Designing a minibinder against adenosylmethionine decarboxylase

A protein surface that mixes aliphatic side chains with amides and hydroxyls poses a double problem: a binder has to cover nonpolar carbon while compensating any polar group it takes away from water. Here that surface is a largely helical site on adenosylmethionine decarboxylase from Bacteroidota, and the binder is a helical chain of 68 residues. All structures and binding effects described here are computed, not measured.

Target sequence: MNEKYTPGKHLLMTLQVEEVSLLTNIEPFLDFTKKQINIHNLQIVGISTHSFEGGGFTAAICLMESHICIHTWPEFGQLTLDVYLCNYLKDNSEKVLLLGSVFKSYFNATVMNETVVNR

Starting binder: NNMREKMIRILKEMIEALMDLLDEVQEEEEEYEEEGDEEGAEEAKALADIIRTIIIILEMILIFLQNQ

Modelled complex:
């Protein structure tokens, strides 16, 4: 019997990345992300992407009850990443933090800023 | 060092192999669902969930080693 609904966690990161190709090549990022979504038993309902002439990219990956969003700036060696999973019917808080760590590992990143918001 | 790098390499190989296995089990699940075999579909789904759990544990170990 659940006495308390735990709000979803929204992880917001700014990452510094030395390997520029990770900030310009959207397809490896999408492939990796789709695999992680499958591993964590999440469902994609839509993907919107755009690649900029300067080399950066942005993606919004809509999940059944959540999302993952990224924007890269190769000219600064940086990206911003948002990971949000709703706690509908189950607590996804640990999964949000683990996915954050998985993306830090993918980018081999230094964390410039990291904030977790309880929603 | 050499031991940590070897462990990281082995973990990555294990994760890839398990991801391939997960894909195969998910294909079997879909086939059972198309055939109307509810028992087969549920067994395949349960196996997929076990494989996912193992992959997640291996990812946690990998991240721990990479942060050393």
């Amino acid at each position: 019997m659940n006495e308390k609904y735990t709000p979803g966690k929204h992880l917001l990161m700014t990452l510094q990345v030395e390997e520029v190709s990770l900030l310009t090549n959207i397809e490896p990022f999408l492939d990796f992300t789709k695999k992680q979504i499958n591993i964590h038993n999440l469902q994609i309902v839509g993907i919107s992407t755009h690649s900029f002439e300067g080399g950066g990219f942005t993606a919004a990956i809509c999940l059944m009850e959540s999302h993952i969003c990224i924007h890269t700036w190769p000219e600064f060696g940086q990206l911003t990443l948002d990971v949000y999973l709703c706690n509908y019917l189950k607590d996804n808080s640990e999964k949000v933090l683990l996915l954050g760590s998985v993306f830090k590992s993918y980018f081999n990143a230094t964390v410039m800023n990291e904030t977790v918001v309880n929603r | 060092n050499n031991m940590r790098e070897k462990m990281i390499r082995i973990l990555k190989e294990m994760i890839e192999a398990l991801m391939d296995l997960l894909d195969e089990v998910q294909e079997e699940e879909e086939e059972y669902e198309e055939e109307g075999d509810e028992e087969g579909a549920e067994e395949a789904k349960a196996l997929a969930d076990i494989i996912r759990t193992i992959i997640i544990i291996l990812e946690m170990i990998l991240i721990f080693l990479q942060n050393q």

Each design is made from the best design so far, initially the starting binder, and substitutions are always in the binder.

Design 1. Arg52His replaces a helix 2 arginine that hydrogen-bonds to the backbone and side chain of target Asn38 and lies against Ile39 and Asn41. As a result, predicted affinity decreases sharply. No reliable binding mode emerges. Histidine, shorter and mostly neutral, probably cannot reproduce the arginine's hydrogen bonds.

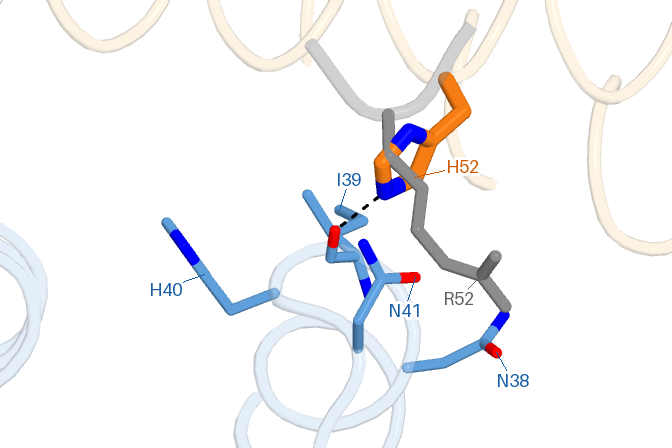
Arg52His beside target Asn38, Ile39, His40 and Asn41, with the old side chain gray, the new one orange and target residues blue. In every panel, a dashed line is a polar contact in that particular model; a bond that most other predictions lack is treated as absent in the text.

Design 2. Met19Lys + Gln26Tyr + Arg52Thr changes the same arginine along with helix 1, where Met19 rests on target Lys35 and Ile39 and Gln26 hydrogen-bonds to target Asn38. Under these substitutions, modelled affinity goes down steeply. The binder cannot be placed with confidence. Losing the arginine may be enough, though the effects cannot be separated.

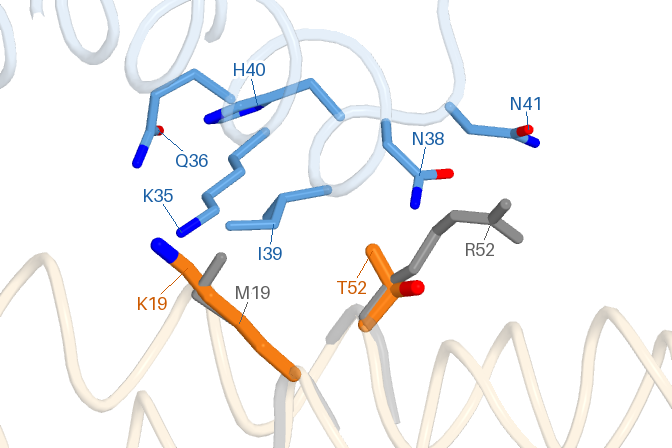
Arg52Thr and Met19Lys, laid onto the earlier pose, near target Lys35, Asn38, Ile39 and Asn41.

Design 3. Gln26Phe + Arg52Val + Glu59Ser + Ile63Ala replaces the partners of target Asn38, the glutamate that hydrogen-bonds to target Gln36, and the isoleucine covering target Ser101 and Val102. Introduced into the binder, the set gives a predicted affinity that is severely compromised. The complex is poorly defined, plausibly because so much polar anchoring goes at once.

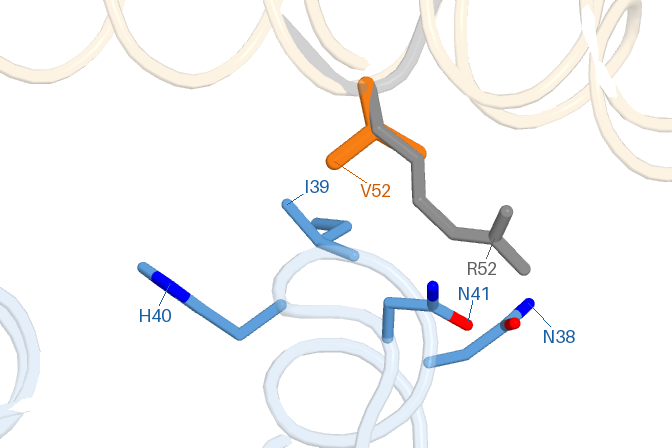
Arg52Val, laid onto the earlier pose, with target Asn38, Ile39, His40 and Asn41.

Design 4. Met19Ile exchanges the flexible side chain on target Lys35 and Ile39 for a branched one. The variant is predicted to bind tighter than the starting binder and becomes the best design so far. Ile19 touches the same residues, so the contacts do not explain the gain. Perhaps the stiffer side chain gives up less freedom on binding.

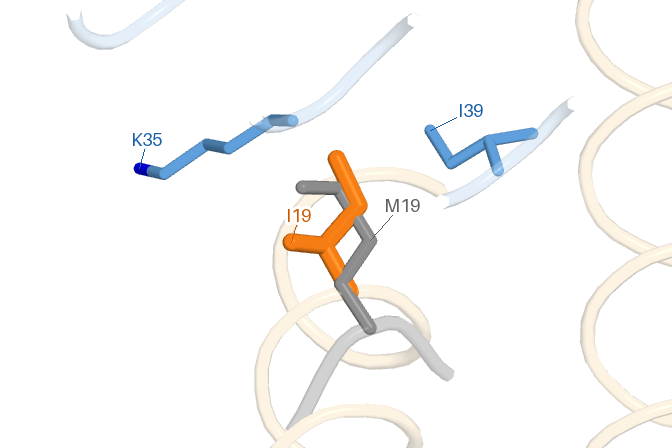
Met19Ile with target Lys35 and Ile39.

Design 5. Glu59Asp shortens by one methylene the acid that hydrogen-bonds to target Gln36. As a result, computed affinity decreases, and Glu59 stays. Asp59 only grazes target Gln36 and Val102, without the hydrogen bond. Since the charge is unchanged, reach is the likely problem.

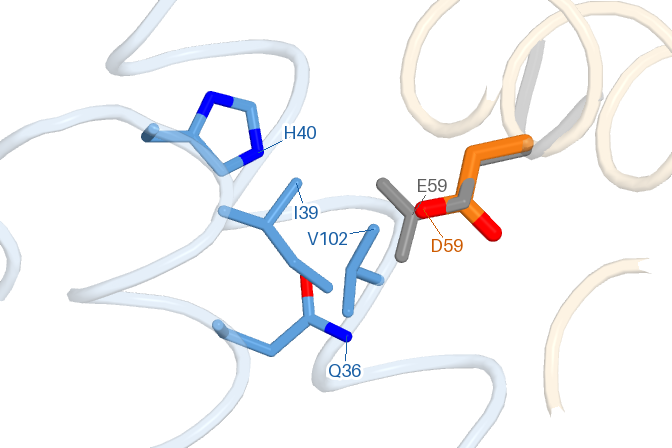
Glu59Asp with target Gln36, Ile39, His40 and Val102.

Design 6. Gln26Arg puts a long cation in place of the amide bonded to target Asn38. Under this substitution, expected affinity goes down, so it is dropped. Arg26 still hydrogen-bonds to Asn38 and also leans on it, while binder Asp23 gains a hydrogen bond to the same residue. These contacts do not account for the loss, though ordering and desolvating an arginine may be costly.

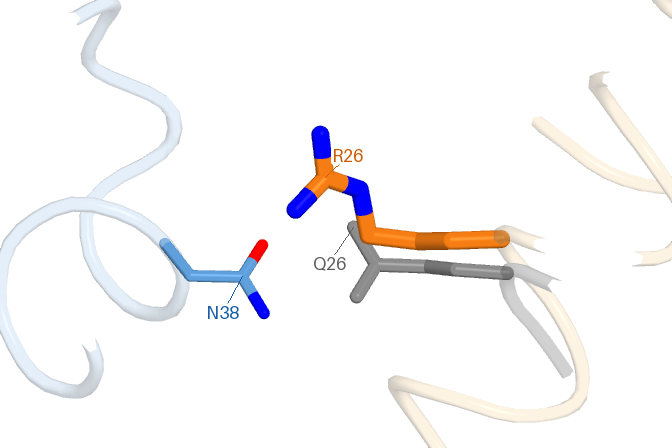
Gln26Arg beside target Asn38.

Design 7. Arg52Leu offers pure hydrocarbon where arginine bonds to target Asn38 and contacts Ile39 and Asn41. Introduced alone, it gives a modelled affinity that is badly compromised. No dependable complex is found. Leucine's side chain cannot donate a hydrogen bond, which suggests that nonpolar packing is not enough here.

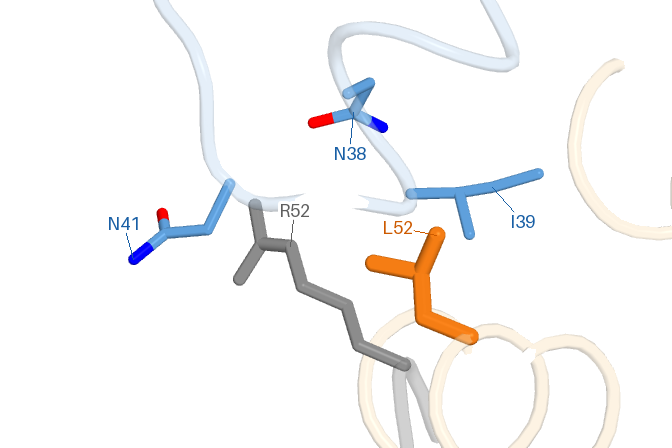
Arg52Leu with target Asn38, Ile39 and Asn41.

Design 8. Ile55Asp + Glu59Ile + Ile63Leu + Gln66His alters the helix 2 residues that meet, respectively, target Ile39, Gln36, Ser101 with Val102, and Ser105. Against the best design so far, still design 4, the variant is predicted to bind more weakly. Asp55 and Ile59 sit on target Ile39, Leu63 keeps its predecessor's partners, and the hydrogen bonds to Gln36 and Ser105 disappear. Binder Leu22 gains packing against target Asn38, but binder Ile56 and Met60 lose target His40 and Leu98. Both the lost interactions and a carboxylate against hydrocarbon could contribute.

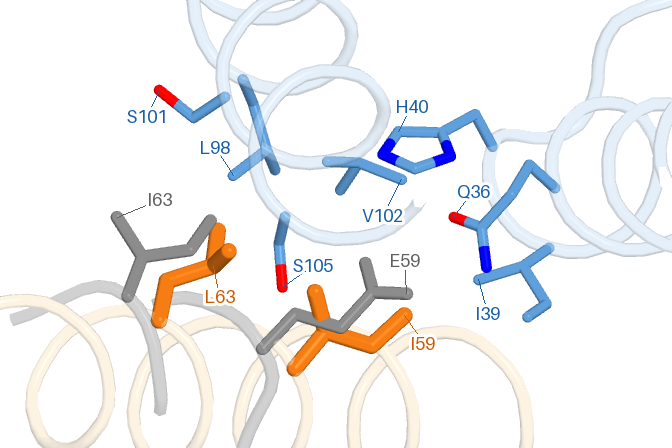
Ile63Leu and Glu59Ile with target Gln36, Ile39, Ser101 and Val102.

Design 9. Asp49Ser removes a charge that only brushes target Asn41. Predicted affinity holds, and the substitution is not kept. Ser49 has no persistent contact with the target, so this position appears peripheral.

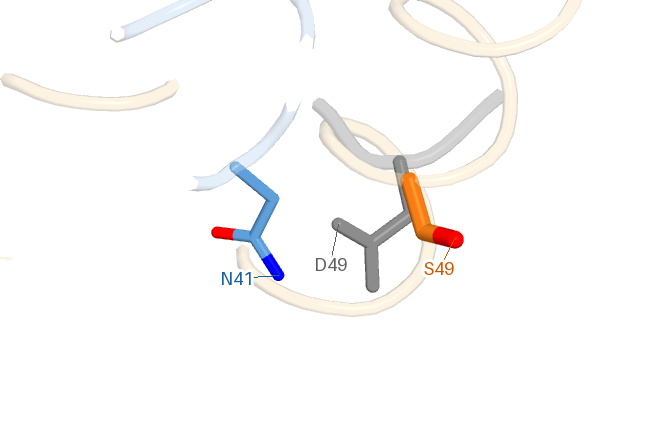
Asp49Ser near target Asn41.

Design 10. Glu16Asp + Arg52Lys + Ile54Leu + Glu59Gln makes conservative changes at positions 16 and 54, outside the interface, and in the arginine and glutamate bonded to target Asn38 and Gln36. Under this combination, computed affinity goes up, and all four substitutions are carried forward. Lys52 keeps the bond to the Asn38 backbone, lies along Asn38 and Ile39, and hydrogen-bonds to target Asn41. Gln59 bonds to target His40 as well as Gln36 and contacts Val102. An amide, which both donates and accepts, may suit that spot better than a carboxylate, but no single substitution can take the credit.

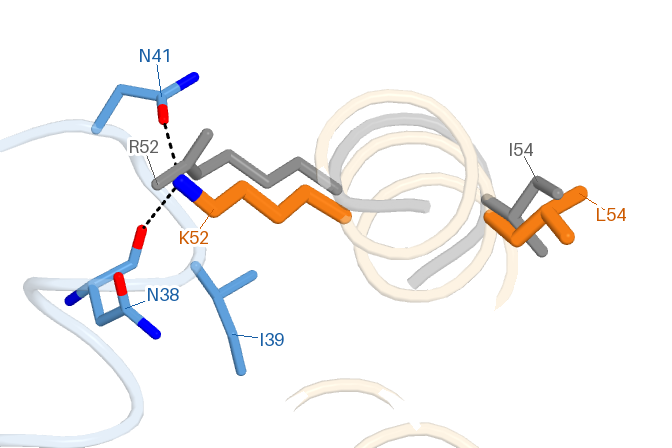
Arg52Lys and Ile54Leu with target Asn38, Ile39 and Asn41.

Design 11. Asp23Leu + Lys52Leu + Ile56Lys + Ile63Tyr replaces an aspartate salt-bridged to target Lys35, the lysine bonded to target Asn38 and Asn41, and the isoleucines on target Ile39, His40 and Ser101. Introduced together, they give a predicted affinity that is heavily compromised. The binder finds no convincing orientation. Leucine at 52 echoes design 7, and a charge at 56 may add to the damage.

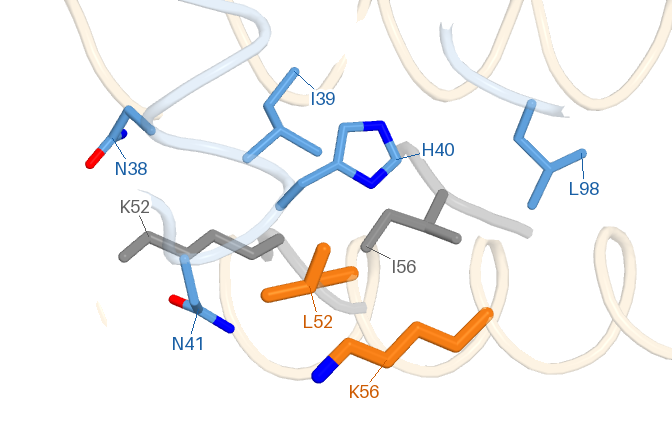
Lys52Leu and Ile56Lys with target Asn38, Ile39, His40, Asn41 and Leu98.

Design 12. Ile50Leu swaps isomers at a position with no lasting target contact. The variant and the best design so far are expected to bind about equally, and Ile50 stays. Leu50 is likewise out of the interface, presumably why it matters so little.

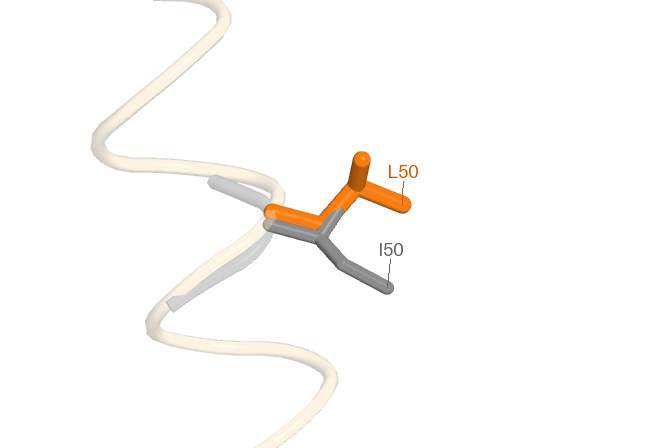
Ile50Leu, with no target residue close enough to draw.

Design 13. Gln66Glu turns the amide that hydrogen-bonds to target Ser105 into an acid. With this change, modelled affinity holds, and design 10 remains the reference. Glu66 keeps the bond, consistent with a serine hydroxyl's ability to donate to either group.

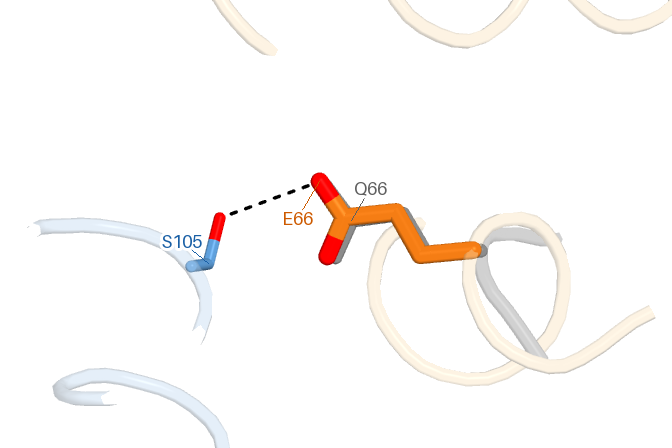
Gln66Glu beside target Ser105.

Design 14. Leu22Phe + Ile55Val + Ile56Val enlarges a leucine that skims target Asn38 and Ile39 and trims the isoleucines on Ile39, of which Ile56 also meets target His40. As a result, predicted affinity decreases greatly. Phe22 settles against Asn38 and Ile39, Val55 retains Ile39, and Val56 retains only His40. Binder Lys52, although unchanged, loses its packing and backbone hydrogen bond at Asn38. The redistributed bulk may have displaced it.

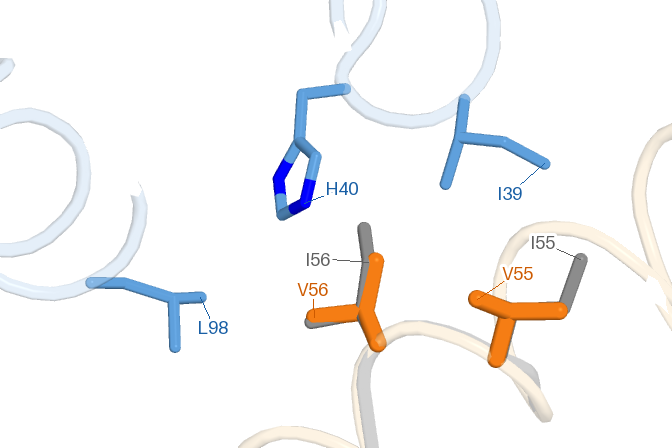
Ile56Val and Ile55Val with target Ile39, His40 and Leu98.

Design 15. Lys12Tyr + Gln26Thr + Ile55Phe + Ile63Met changes residues that, in order, graze target Ser105, bond to Asn38, cover Ile39 and contact Ser101. Under these substitutions, computed affinity goes far down. Tyr12 bonds to target Ser105, Phe55 adds target Gln36, and Met63 adds target Leu98, with further packing from binder Leu22 and Gln59. However, Thr26 leaves the interface, binder Ile19 loses Ile39, and Lys52 loses its bonds to the Asn38 backbone and Asn41. The new contacts apparently cannot repay those losses.

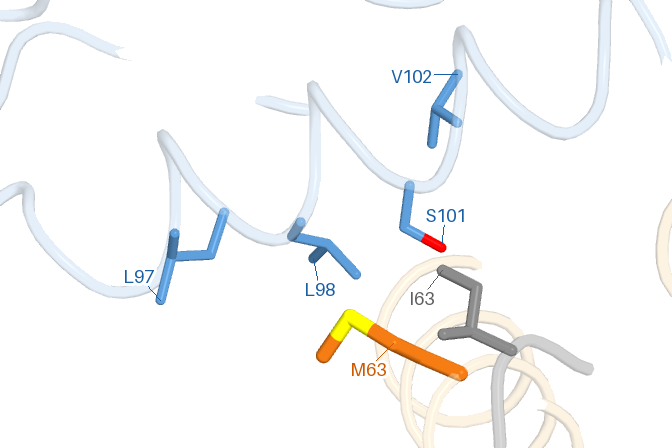
Ile63Met with target Leu97, Leu98, Ser101 and Val102.

Design 16. Glu31Lys + Ile63Ala + Gln66Glu reverses a charge outside the interface, shrinks the side chain on target Ser101, and puts an acid in place of the amide bonded to target Ser105. Introduced into design 10, the set gives a predicted affinity that is improved, and it is kept. Lys31 makes no sustained contact, Ala63 only brushes target Leu98 and Ser101, and Glu66 retains the Ser105 bond. Gln66Glu alone was neutral, so the gain probably involves the other substitutions or the combination. The contacts leave it unexplained.

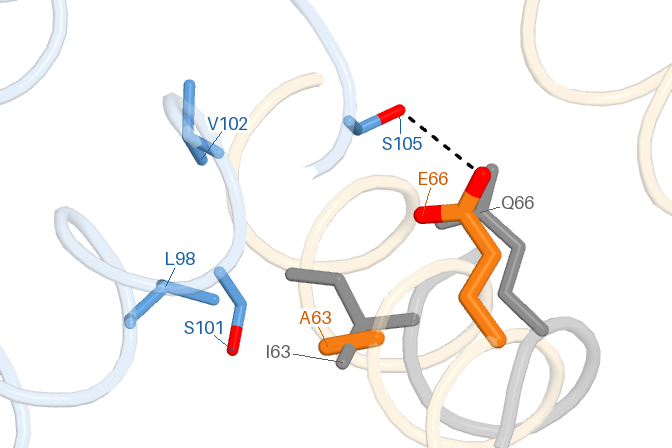
Ile63Ala and Gln66Glu with target Leu98, Ser101, Val102 and Ser105.

Design 16 is the best overall and is predicted to bind far better than the starting binder. It carries Glu16Asp + Met19Ile + Glu31Lys + Arg52Lys + Ile54Leu + Glu59Gln + Ile63Ala + Gln66Glu.

Final binder: NNMREKMIRILKEMIDALIDLLDEVQEEEEKYEEEGDEEGAEEAKALADIIKTLIIILQMILAFLENQ

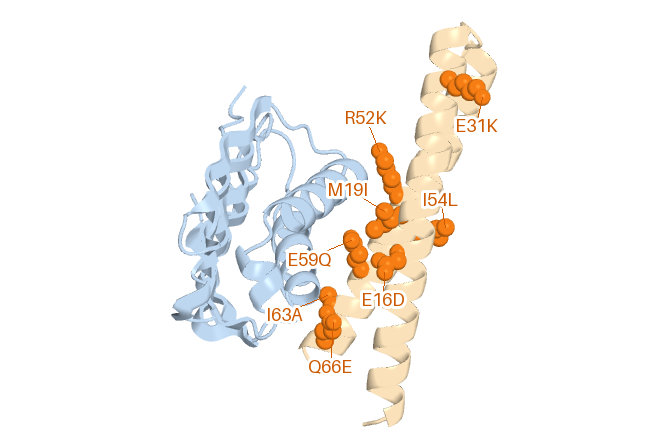
The final complex, with the target pale blue, the binder pale orange and side chains that differ from the start as orange spheres.

Above all, the predictions favor a long, cationic hydrogen-bond donor at binder position 52, lysine or arginine, reaching the backbone of target Asn38. Beside it they favor aliphatic cover for target Ile39, supplied by isoleucines at 19, 55 and 56, while binder Met60 rests on target Leu98. Polar partners complete the interface: binder Asp23 for target Lys35, Gln26 for Asn38, Gln59 for Gln36 and His40, and glutamine or glutamate at 66 for Ser105. Position 63 can be as small as alanine, and 49 and 50 tolerate the modest changes tried.

The predictions disfavor short or nonpolar residues at 52, a shortened acid at 59, and arginine at 26. They also disfavor combinations that bring aromatic bulk against target Ile39 while disturbing binder Lys52, even when new contacts form elsewhere.